Side-chain preferences of a nanobody against a bacterial N-acetyltransferase

The starting design is a 121-residue nanobody modelled against the [ribosomal protein bS18]-alanine N-acetyltransferase of Halanaerobiaceae. None of these binders has been made or assayed; all structures and binding effects are predictions.

Target sequence: MYIEIVSMKETHLDDVLRIEEDSFPDPWSLRSFCREIKENPYAHYFVALNSSKVIGYIGGWVIIDELHITNLAVDPLYRRKGIARKLLNRLVVRAKQEGSLRVTLEVRVSNSSAIALYKKYGFIPVGCRPKYYTNDHEDALIMWKEIIDEGE

Starting design: QWQLVESGGGLVQAGGSLRLSCTASGFTFSWYSMAWYRQTAGNEREWVAFITYTGAPAYAKSVKGRFTISRDNAKNTVYLQMNSLKPEDTAVYYCATVTVRGPFRGIAPYWGQGTPVTVSS

A model of the two together, with the target as the first chain:
């Protein structure tokens, strides 16, 4: 299996929408993805390709010196193969090039596998927000990572 | 119990200005990034401006340089100062809390009721 990480383009969006609709009960529309990749100068979106088929994607906003990860999904058939980590690395490298010093995200407190991934990638929990997710009132863990570690 | 209340909309001539306010209650406002969206009939809501919970602002290309988003955490309020208004800015404007998605679950932004803005030519 050969995995390539490239910038998200309109030609990827049919596959991206398939994964989005399978992954979330309130998926973004085609128009919303189009606007993110074409009209939002703060947005940076990447896809993971297996031979030309999209099997995952990530996106975020670089604002001043912060990266805010907005979206990360991997095709269920391709999970546990390091694809999420590869996507994370590509977005963080781009954000560093754009002047980001730190990265943040929110994650459900019950999502122990994602939390473990983020901790291994260098994110540190900095707070918990009770009832953050409105559909089921689950708490969110807020995590940050410094992109340039002092003393390393 | 969460409540977002937009105000400040109205009728204004092209080239004019309006200041929208969105006051929050029922949650810890300072934890959340906030955004303004707008919607015309028959279309999806489009993003207008975003301010992180740390205070960093971002703007859609169509409004950058004309609109300013700001927040006052002591008043639980986010503002949208809209200058040099054009007829194309006519829409219902909504404020929302914004959260980012994790790998397994997306966020569901909480929306206000909206405030109509009409810009006449």
């Amino acid at each position: 299996m050969y995995i390539e990480i490239v910038s998200m383009k309109e030609t990827h969006l049919d596959d991206v929408l398939r994964i989005e609709e399978d992954s979330f009960p309130d998926p973004w529309s085609l128009r919303s993805f189009c606007r993110e990749i074409k009209e939002n100068p703060y947005a940076h979106y990447f896809v993971a390709l297996n031979s030309s088929k999209v099997i995952g994607y990530i996106g975020g906003w670089v604002i001043i010196d912060e990266l805010h990860i907005t979206n990360l999904a991997v095709d269920p058939l391709y999970r546990r193969k390091g694809i999420a980590r590869k996507l994370l690395n590509r977005l963080v490298v781009r954000a560093k090039q754009e002047g980001s010093l730190r990265v943040t995200l929110e994650v459900r407190v019950s999502n122990s596998s994602a939390i473990a991934l983020y901790k291994k990638y260098g994110f540190i929990p900095v707070g918990c927000r009770p009832k953050y997710y409105t559909n089921d009132h689950e708490d969110a863990l807020i995590m940050w990572k410094e992109i340039i570690d002092e003393g390393e | 119990q969460w409540q977002l209340v937009e105000s400040g909309g109205g009728l204004v001539q092209a080239g004019g200005s309006l200041r929208l306010s969105c006051t929050a209650s029922g949650f810890t406002f300072s934890w959340y990034s906030m955004a303004w969206y707008r919607q015309t009939a028959g279309n999806e809501r489009e993003w207008v401006a975003f301010i992180t919970y740390t205070g960093a602002p971002a703007y859609a290309k169509s409004v950058k340089g004309r609109f300013t988003i700001s927040r006052d955490n002591a008043k639980n309020t986010v503002y949208l100062q809209m200058n040099s208004l054009k007829p194309e800015d006519t829409a219902v404007y909504y404020c929302a809390t914004v959260t980012v998605r994790g790998p397994f679950r997306g966020i569901a932004p909480y929306w206000g009721q909206g405030t109509p803005v009409t810009v006449s030519s």

Numbering is sequential along each chain, without an antibody scheme. In the binder's first recognition loop, CDR1, W31 lies against target R129 and P130. CDR2 covers target strand residues W61, I63, H68 and W144. In CDR3, R101 forms a salt bridge with target E20, while framework residues E44 and W47 add further contacts. Each step applies binder swaps to the current lead, initially this design.

1. The R101→M + P103→Y variant is predicted to bind less tightly than the current lead. Binder R101 pairs with target E20 and rests against target F24, W28 and N71, whereas P103 has no steady partner. The variant cannot be placed reliably; losing the charge is a plausible cause, though neither swap is isolated.

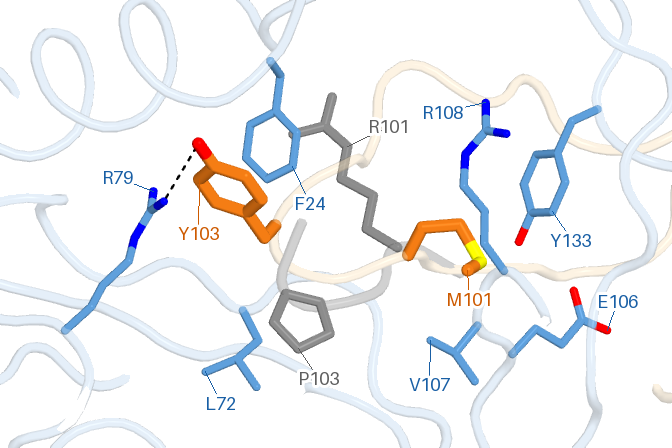
R101→M + P103→Y with target F24, E106 and R108; old side chains are gray, new ones orange and target residues blue. In every panel, a dashed line is a polar contact in that particular model; only those that persist from model to model count as bonds in the text.

2. Introduced into the current lead, F104→S impairs predicted binding. Binder F104, in CDR3, makes no consistent target contact and the variant's placement is uncertain, so contacts do not explain the loss.

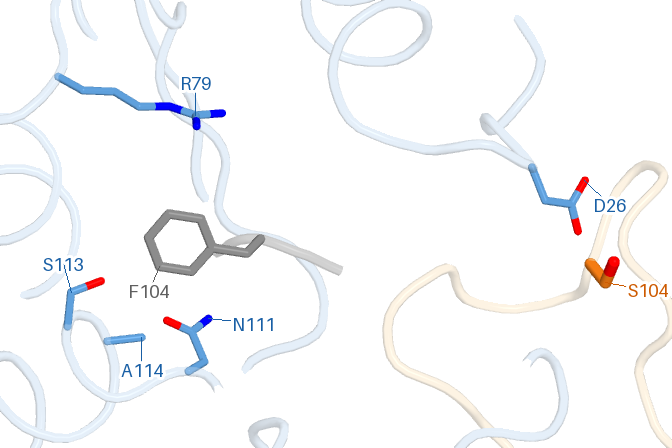
F104→S overlaid on the earlier pose, with target D26, R79 and N111.

3. The modelled grip of the Y53→F variant loosens. Binder Y53, in CDR2, lies against target W144 and hydrogen-bonds to it. Phenylalanine lacks the hydroxyl, which may matter in this particular design, but no dependable pose confirms that.

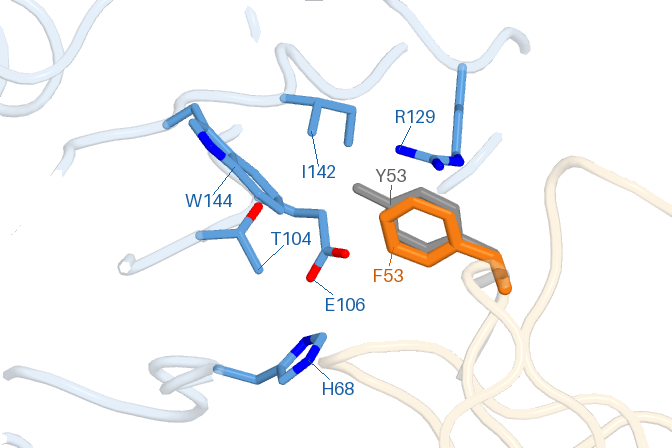
Y53→F with target H68, I142 and W144.

4. Carrying P57→Y + R101→Y, the computed complex appears far less stable than the current lead. Binder P57 only grazes target I63 and I64, while tyrosine at 101 cannot reproduce the salt bridge to target E20. The variant's position is unresolved, and either swap could contribute.

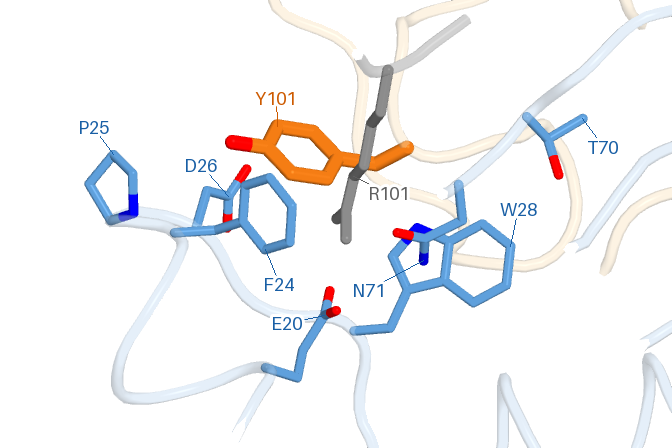
R101→Y overlaid on the earlier pose, with target E20, F24 and W28.

5. The interaction made by Y53→S + F104→Y is predicted to lose strength. Serine removes the ring that meets target W144, and tyrosine adds a hydroxyl at a position without a steady partner. Lost packing is a reasonable inference, although the new contacts are unknown.

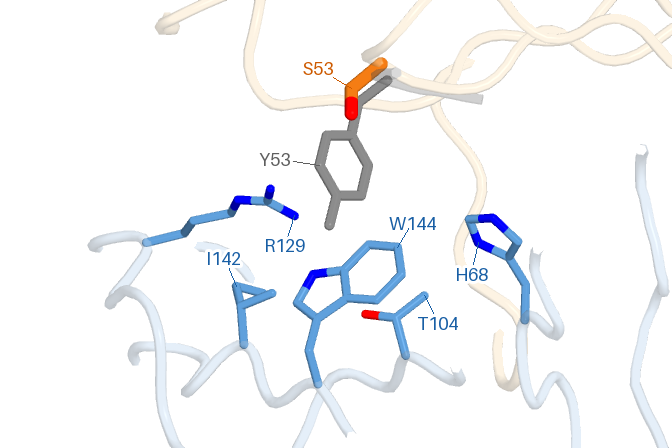
Y53→S overlaid on the earlier pose, with target R129, I142 and W144.

6. The A58→V + V100→Y variant is expected to bind far less tightly. Binder A58 sits against target Y42 and I63, and binder V100 against target T70 and E106. Both replacements are larger and may crowd these surfaces, but no reliable pose emerges.

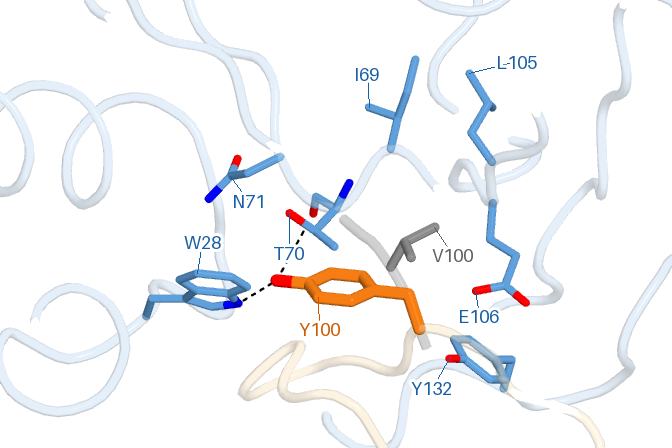
V100→Y with target T70, E106 and Y132.

7. Placed in the current lead, F104→G + A108→P impairs computed binding. Of these CDR3 residues, only A108 brushes the target, at T134. Glycine and proline both alter backbone freedom, so the loop may change shape, though the variant's structure is uncertain.

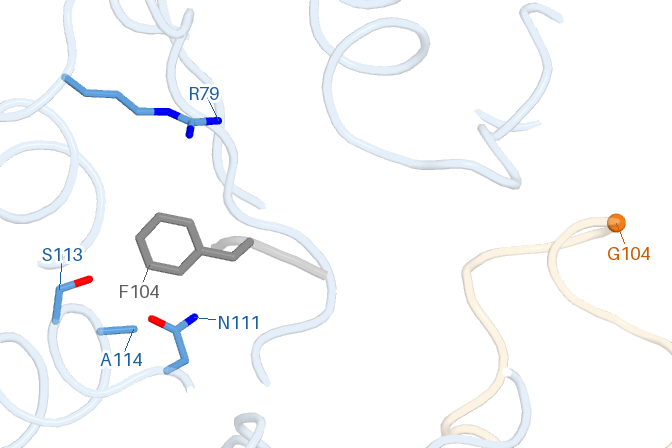
F104→G overlaid on the earlier pose, with target R79, N111 and S113.

8. The predicted grip of the F104→L variant loosens. Keeping a hydrophobic side chain is thus insufficient here. With no steady old contact and no trustworthy new pose, the cause remains open.

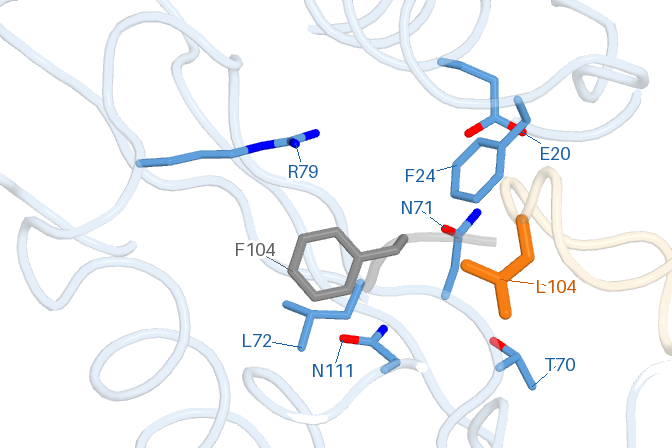
F104→L overlaid on the earlier pose, with target F24, N71 and R79.

9. With A58→G, the modelled complex appears less stable. Glycine removes the methyl group that touches target Y42 and I63 and makes CDR2 more flexible. Either effect could be responsible, as the variant has no well-defined placement.

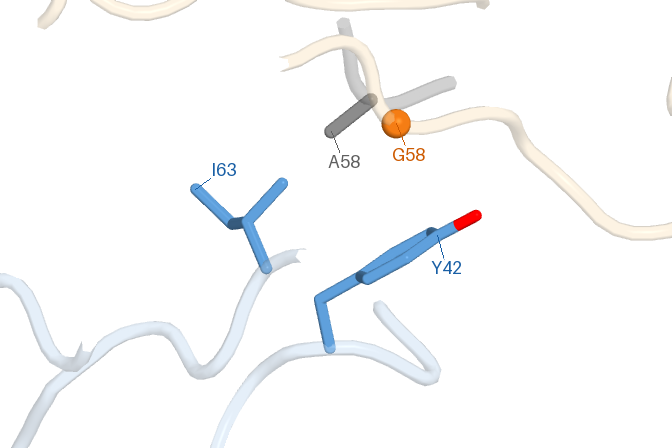
A58→G with target Y42 and I63.

10. The predicted interaction of W31→E + V98→A keeps roughly the strength of the current lead. Binder E31 retains the backbone hydrogen bond to target R129 but loses the tryptophan's packing, and A98 grazes target Y132. The pose shifts, adding contacts that may compensate, including a backbone hydrogen bond from binder V100 to target Y132. The starting design remains the lead.

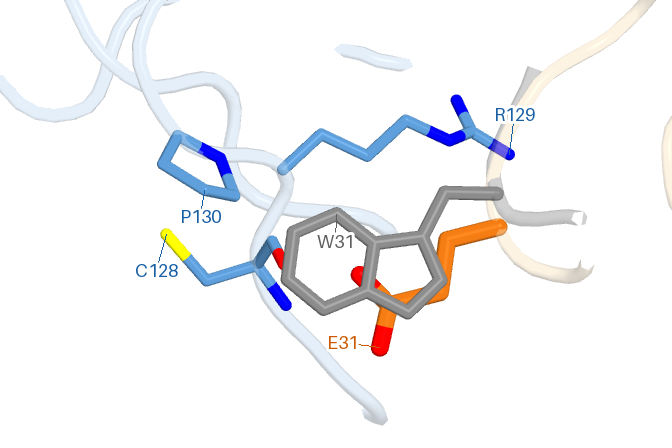
W31→E with target C128, R129 and P130.

11. The S33→N variant is predicted to bind more tightly and becomes the current lead. In CDR1, serine has no steady contact, and asparagine only brushes target E106 and R129. The benefit is probably indirect: in a shifted pose, binder W31 reaches target G127 and I142, and binder Y32 hydrogen-bonds to the backbone of target P130.

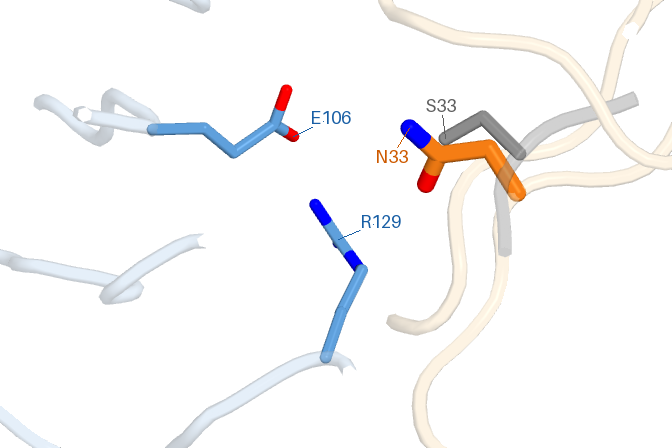
S33→N with target E106 and R129.

12. Swapped into the current lead, Y32→Q + T52→Y impairs modelled binding. Glutamine loses the hydrogen bond to target P130 and most contact with target R129. Binder Y52 keeps target H68 and reaches target I63, which binder F50 no longer touches. These losses seem to outweigh a new hydrogen bond from binder N33 to target R129.

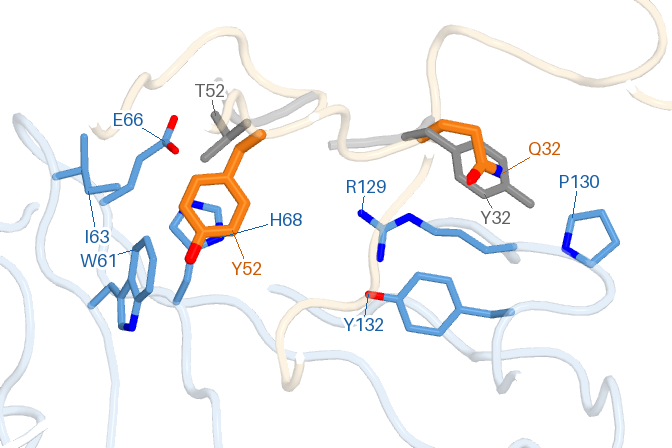
Y32→Q + T52→Y with target I63, H68, R129 and P130.

13. The computed grip of V98→K + G106→N neither tightens nor loosens appreciably, and the pair is not kept. Where valine grazes target Y132, lysine lies against it and hydrogen-bonds to the backbone of target K131 and Y132. Binder T99 and V100 lose their own contacts with that tyrosine, suggesting an even trade. Binder position 106 stays unengaged.

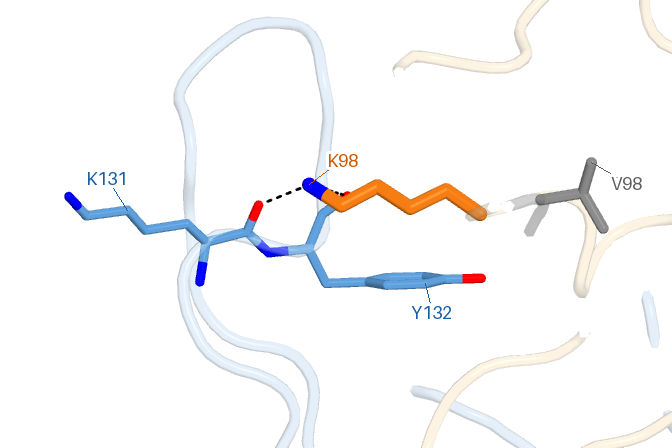
V98→K with target K131 and Y132.

14. Carrying A56→N + P103→L, the predicted complex appears more stable, and both swaps are retained. Alanine simply touches target I63, whereas asparagine hydrogen-bonds to its backbone and to target D65 while resting on target I64. Leucine preserves the proline's contact with target W61, which gains binder F104 as a partner and loses F50. The amide suits this partly polar loop, but its contribution is not isolated.

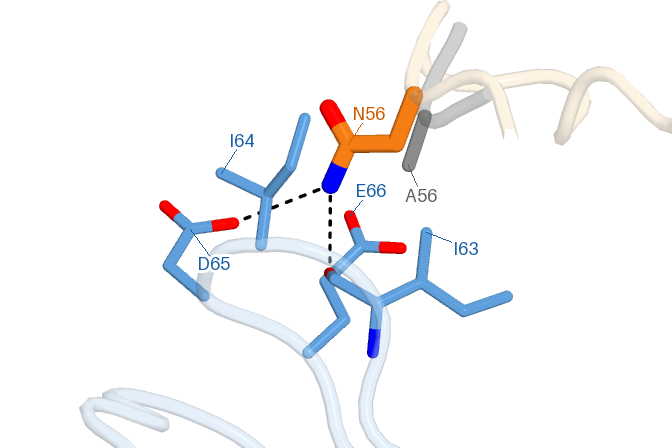
A56→N with target I63, I64 and D65.

15. The modelled interaction of N33→S + R105→G loses strength against the current lead. Serine reverses step 11 and only skims target R129. Glycine removes a CDR3 side chain lying against target W28 and S32. Both changes may cost something, despite a new hydrogen bond from binder R101 to target N71.

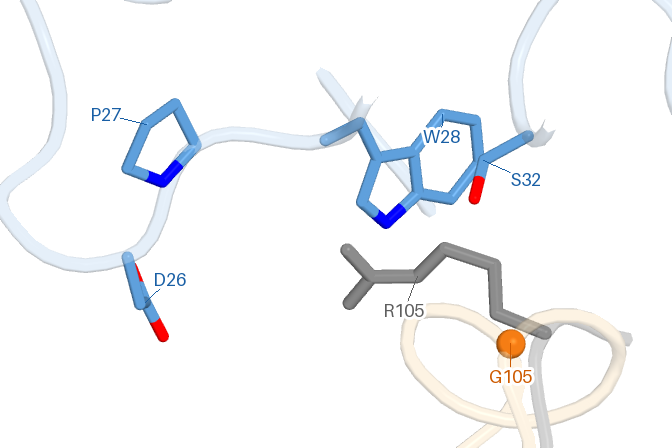
R105→G with target W28 and S32.

16. The Y53→F + G102→D variant is predicted to bind more tightly and takes over as the lead. Binder F53 gives up the hydrogen bond to target W144 but nestles against it and target I142. D102 replaces an unengaged glycine and sits near the like charge of target D26, while binder T99 gains contacts with target E106 and Y132. Since Y53→F alone fares worse in step 3, the gain presumably depends on D102 or on the swaps retained since.

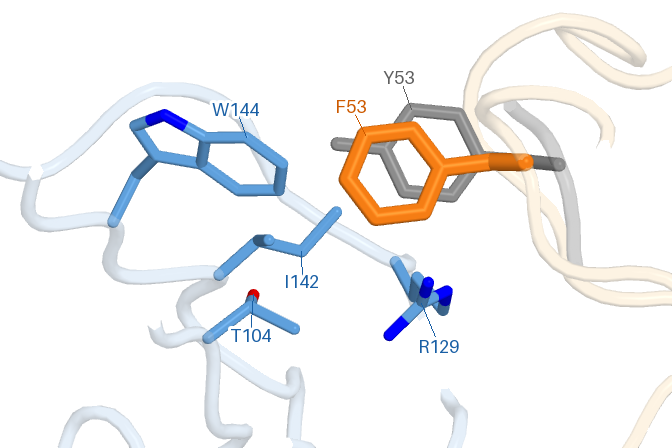
Y53→F with target R129, I142 and W144.

17. Introduced into the current lead, F50→S severely impairs predicted binding. The CDR2 ring rests on target I63, whereas serine finds no steady partner. Binder R101 also loses a backbone hydrogen bond to target W28, suggesting that this hydrophobic contact helps to seat CDR3 as well.

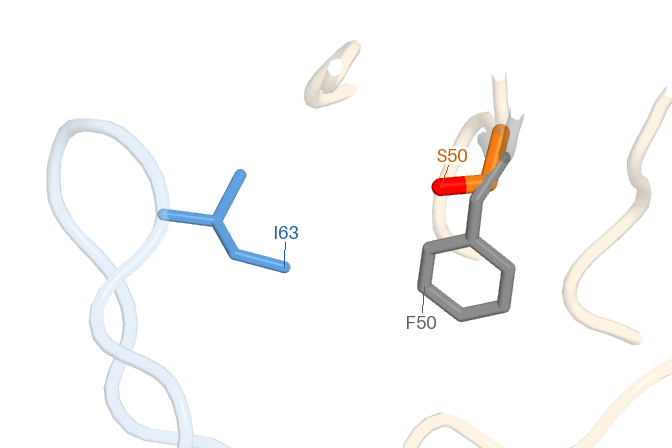
F50→S with target I63.

18. The modelled grip of the F104→E variant tightens, and the swap is kept. In the current lead, binder F104 touches target R35, E36, N40 and W61. Glutamate abandons that packing and lies near the like-charged target E36, which cannot itself explain a gain. The benefit may come through binder R105, which acquires a salt bridge with target D26 and a hydrogen bond to the backbone of target P27.

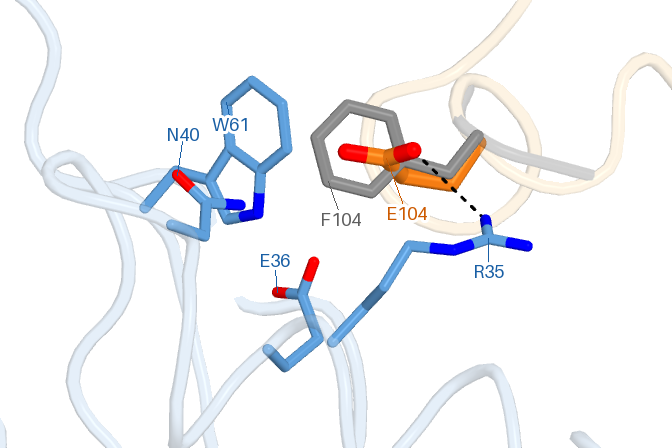
F104→E with target R35, E36, N40 and W61.

The best design overall carries S33→N + Y53→F + A56→N + G102→D + P103→L + F104→E. Its interface is modelled with confidence, and its predicted binding is far better than that of the start.

Final design: QWQLVESGGGLVQAGGSLRLSCTASGFTFSWYNMAWYRQTAGNEREWVAFITFTGNPAYAKSVKGRFTISRDNAKNTVYLQMNSLKPEDTAVYYCATVTVRDLERGIAPYWGQGTPVTVSS

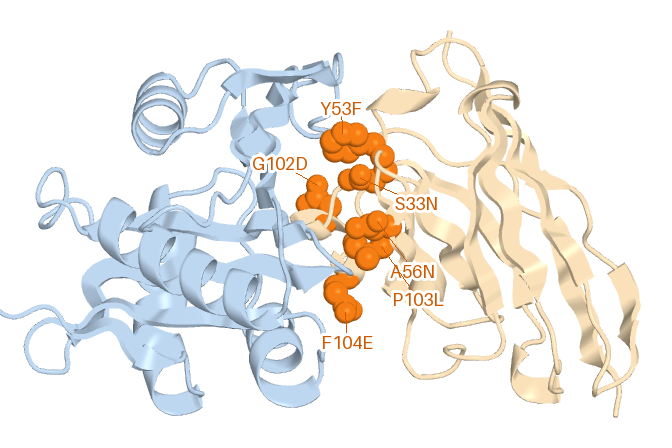
The final complex, with the target pale blue, the binder pale orange and side chains that differ from the start as orange spheres.

The predictions favor a binder that covers the target's hydrophobic strand residues and hydrogen-bonds to the surrounding loops. In CDR2, this means F50 on target I63, an aromatic ring at 53 against target W144, and alanine at 58 beside target Y42. Asparagine at 56, though introduced in a pair, fits beside target D65. In CDR1, N33 is preferred to serine, apparently for its effect on the pose. In CDR3, the best design has V100 and L103 against target W61, with R101 and R105 engaging the acidic patch of target E20 and D26.

The predictions disfavor serine at binder position 50 and glycine at 58. On the less direct evidence of paired swaps, they also disfavor removing either CDR3 arginine or enlarging 58 and 100 together. Choices at binder positions 53 and 104 need to be judged in context: phenylalanine at 53 loses in the starting design yet belongs to the best one, and glutamate at 104 is favored in the one setting tried, apparently through its neighbor's contacts.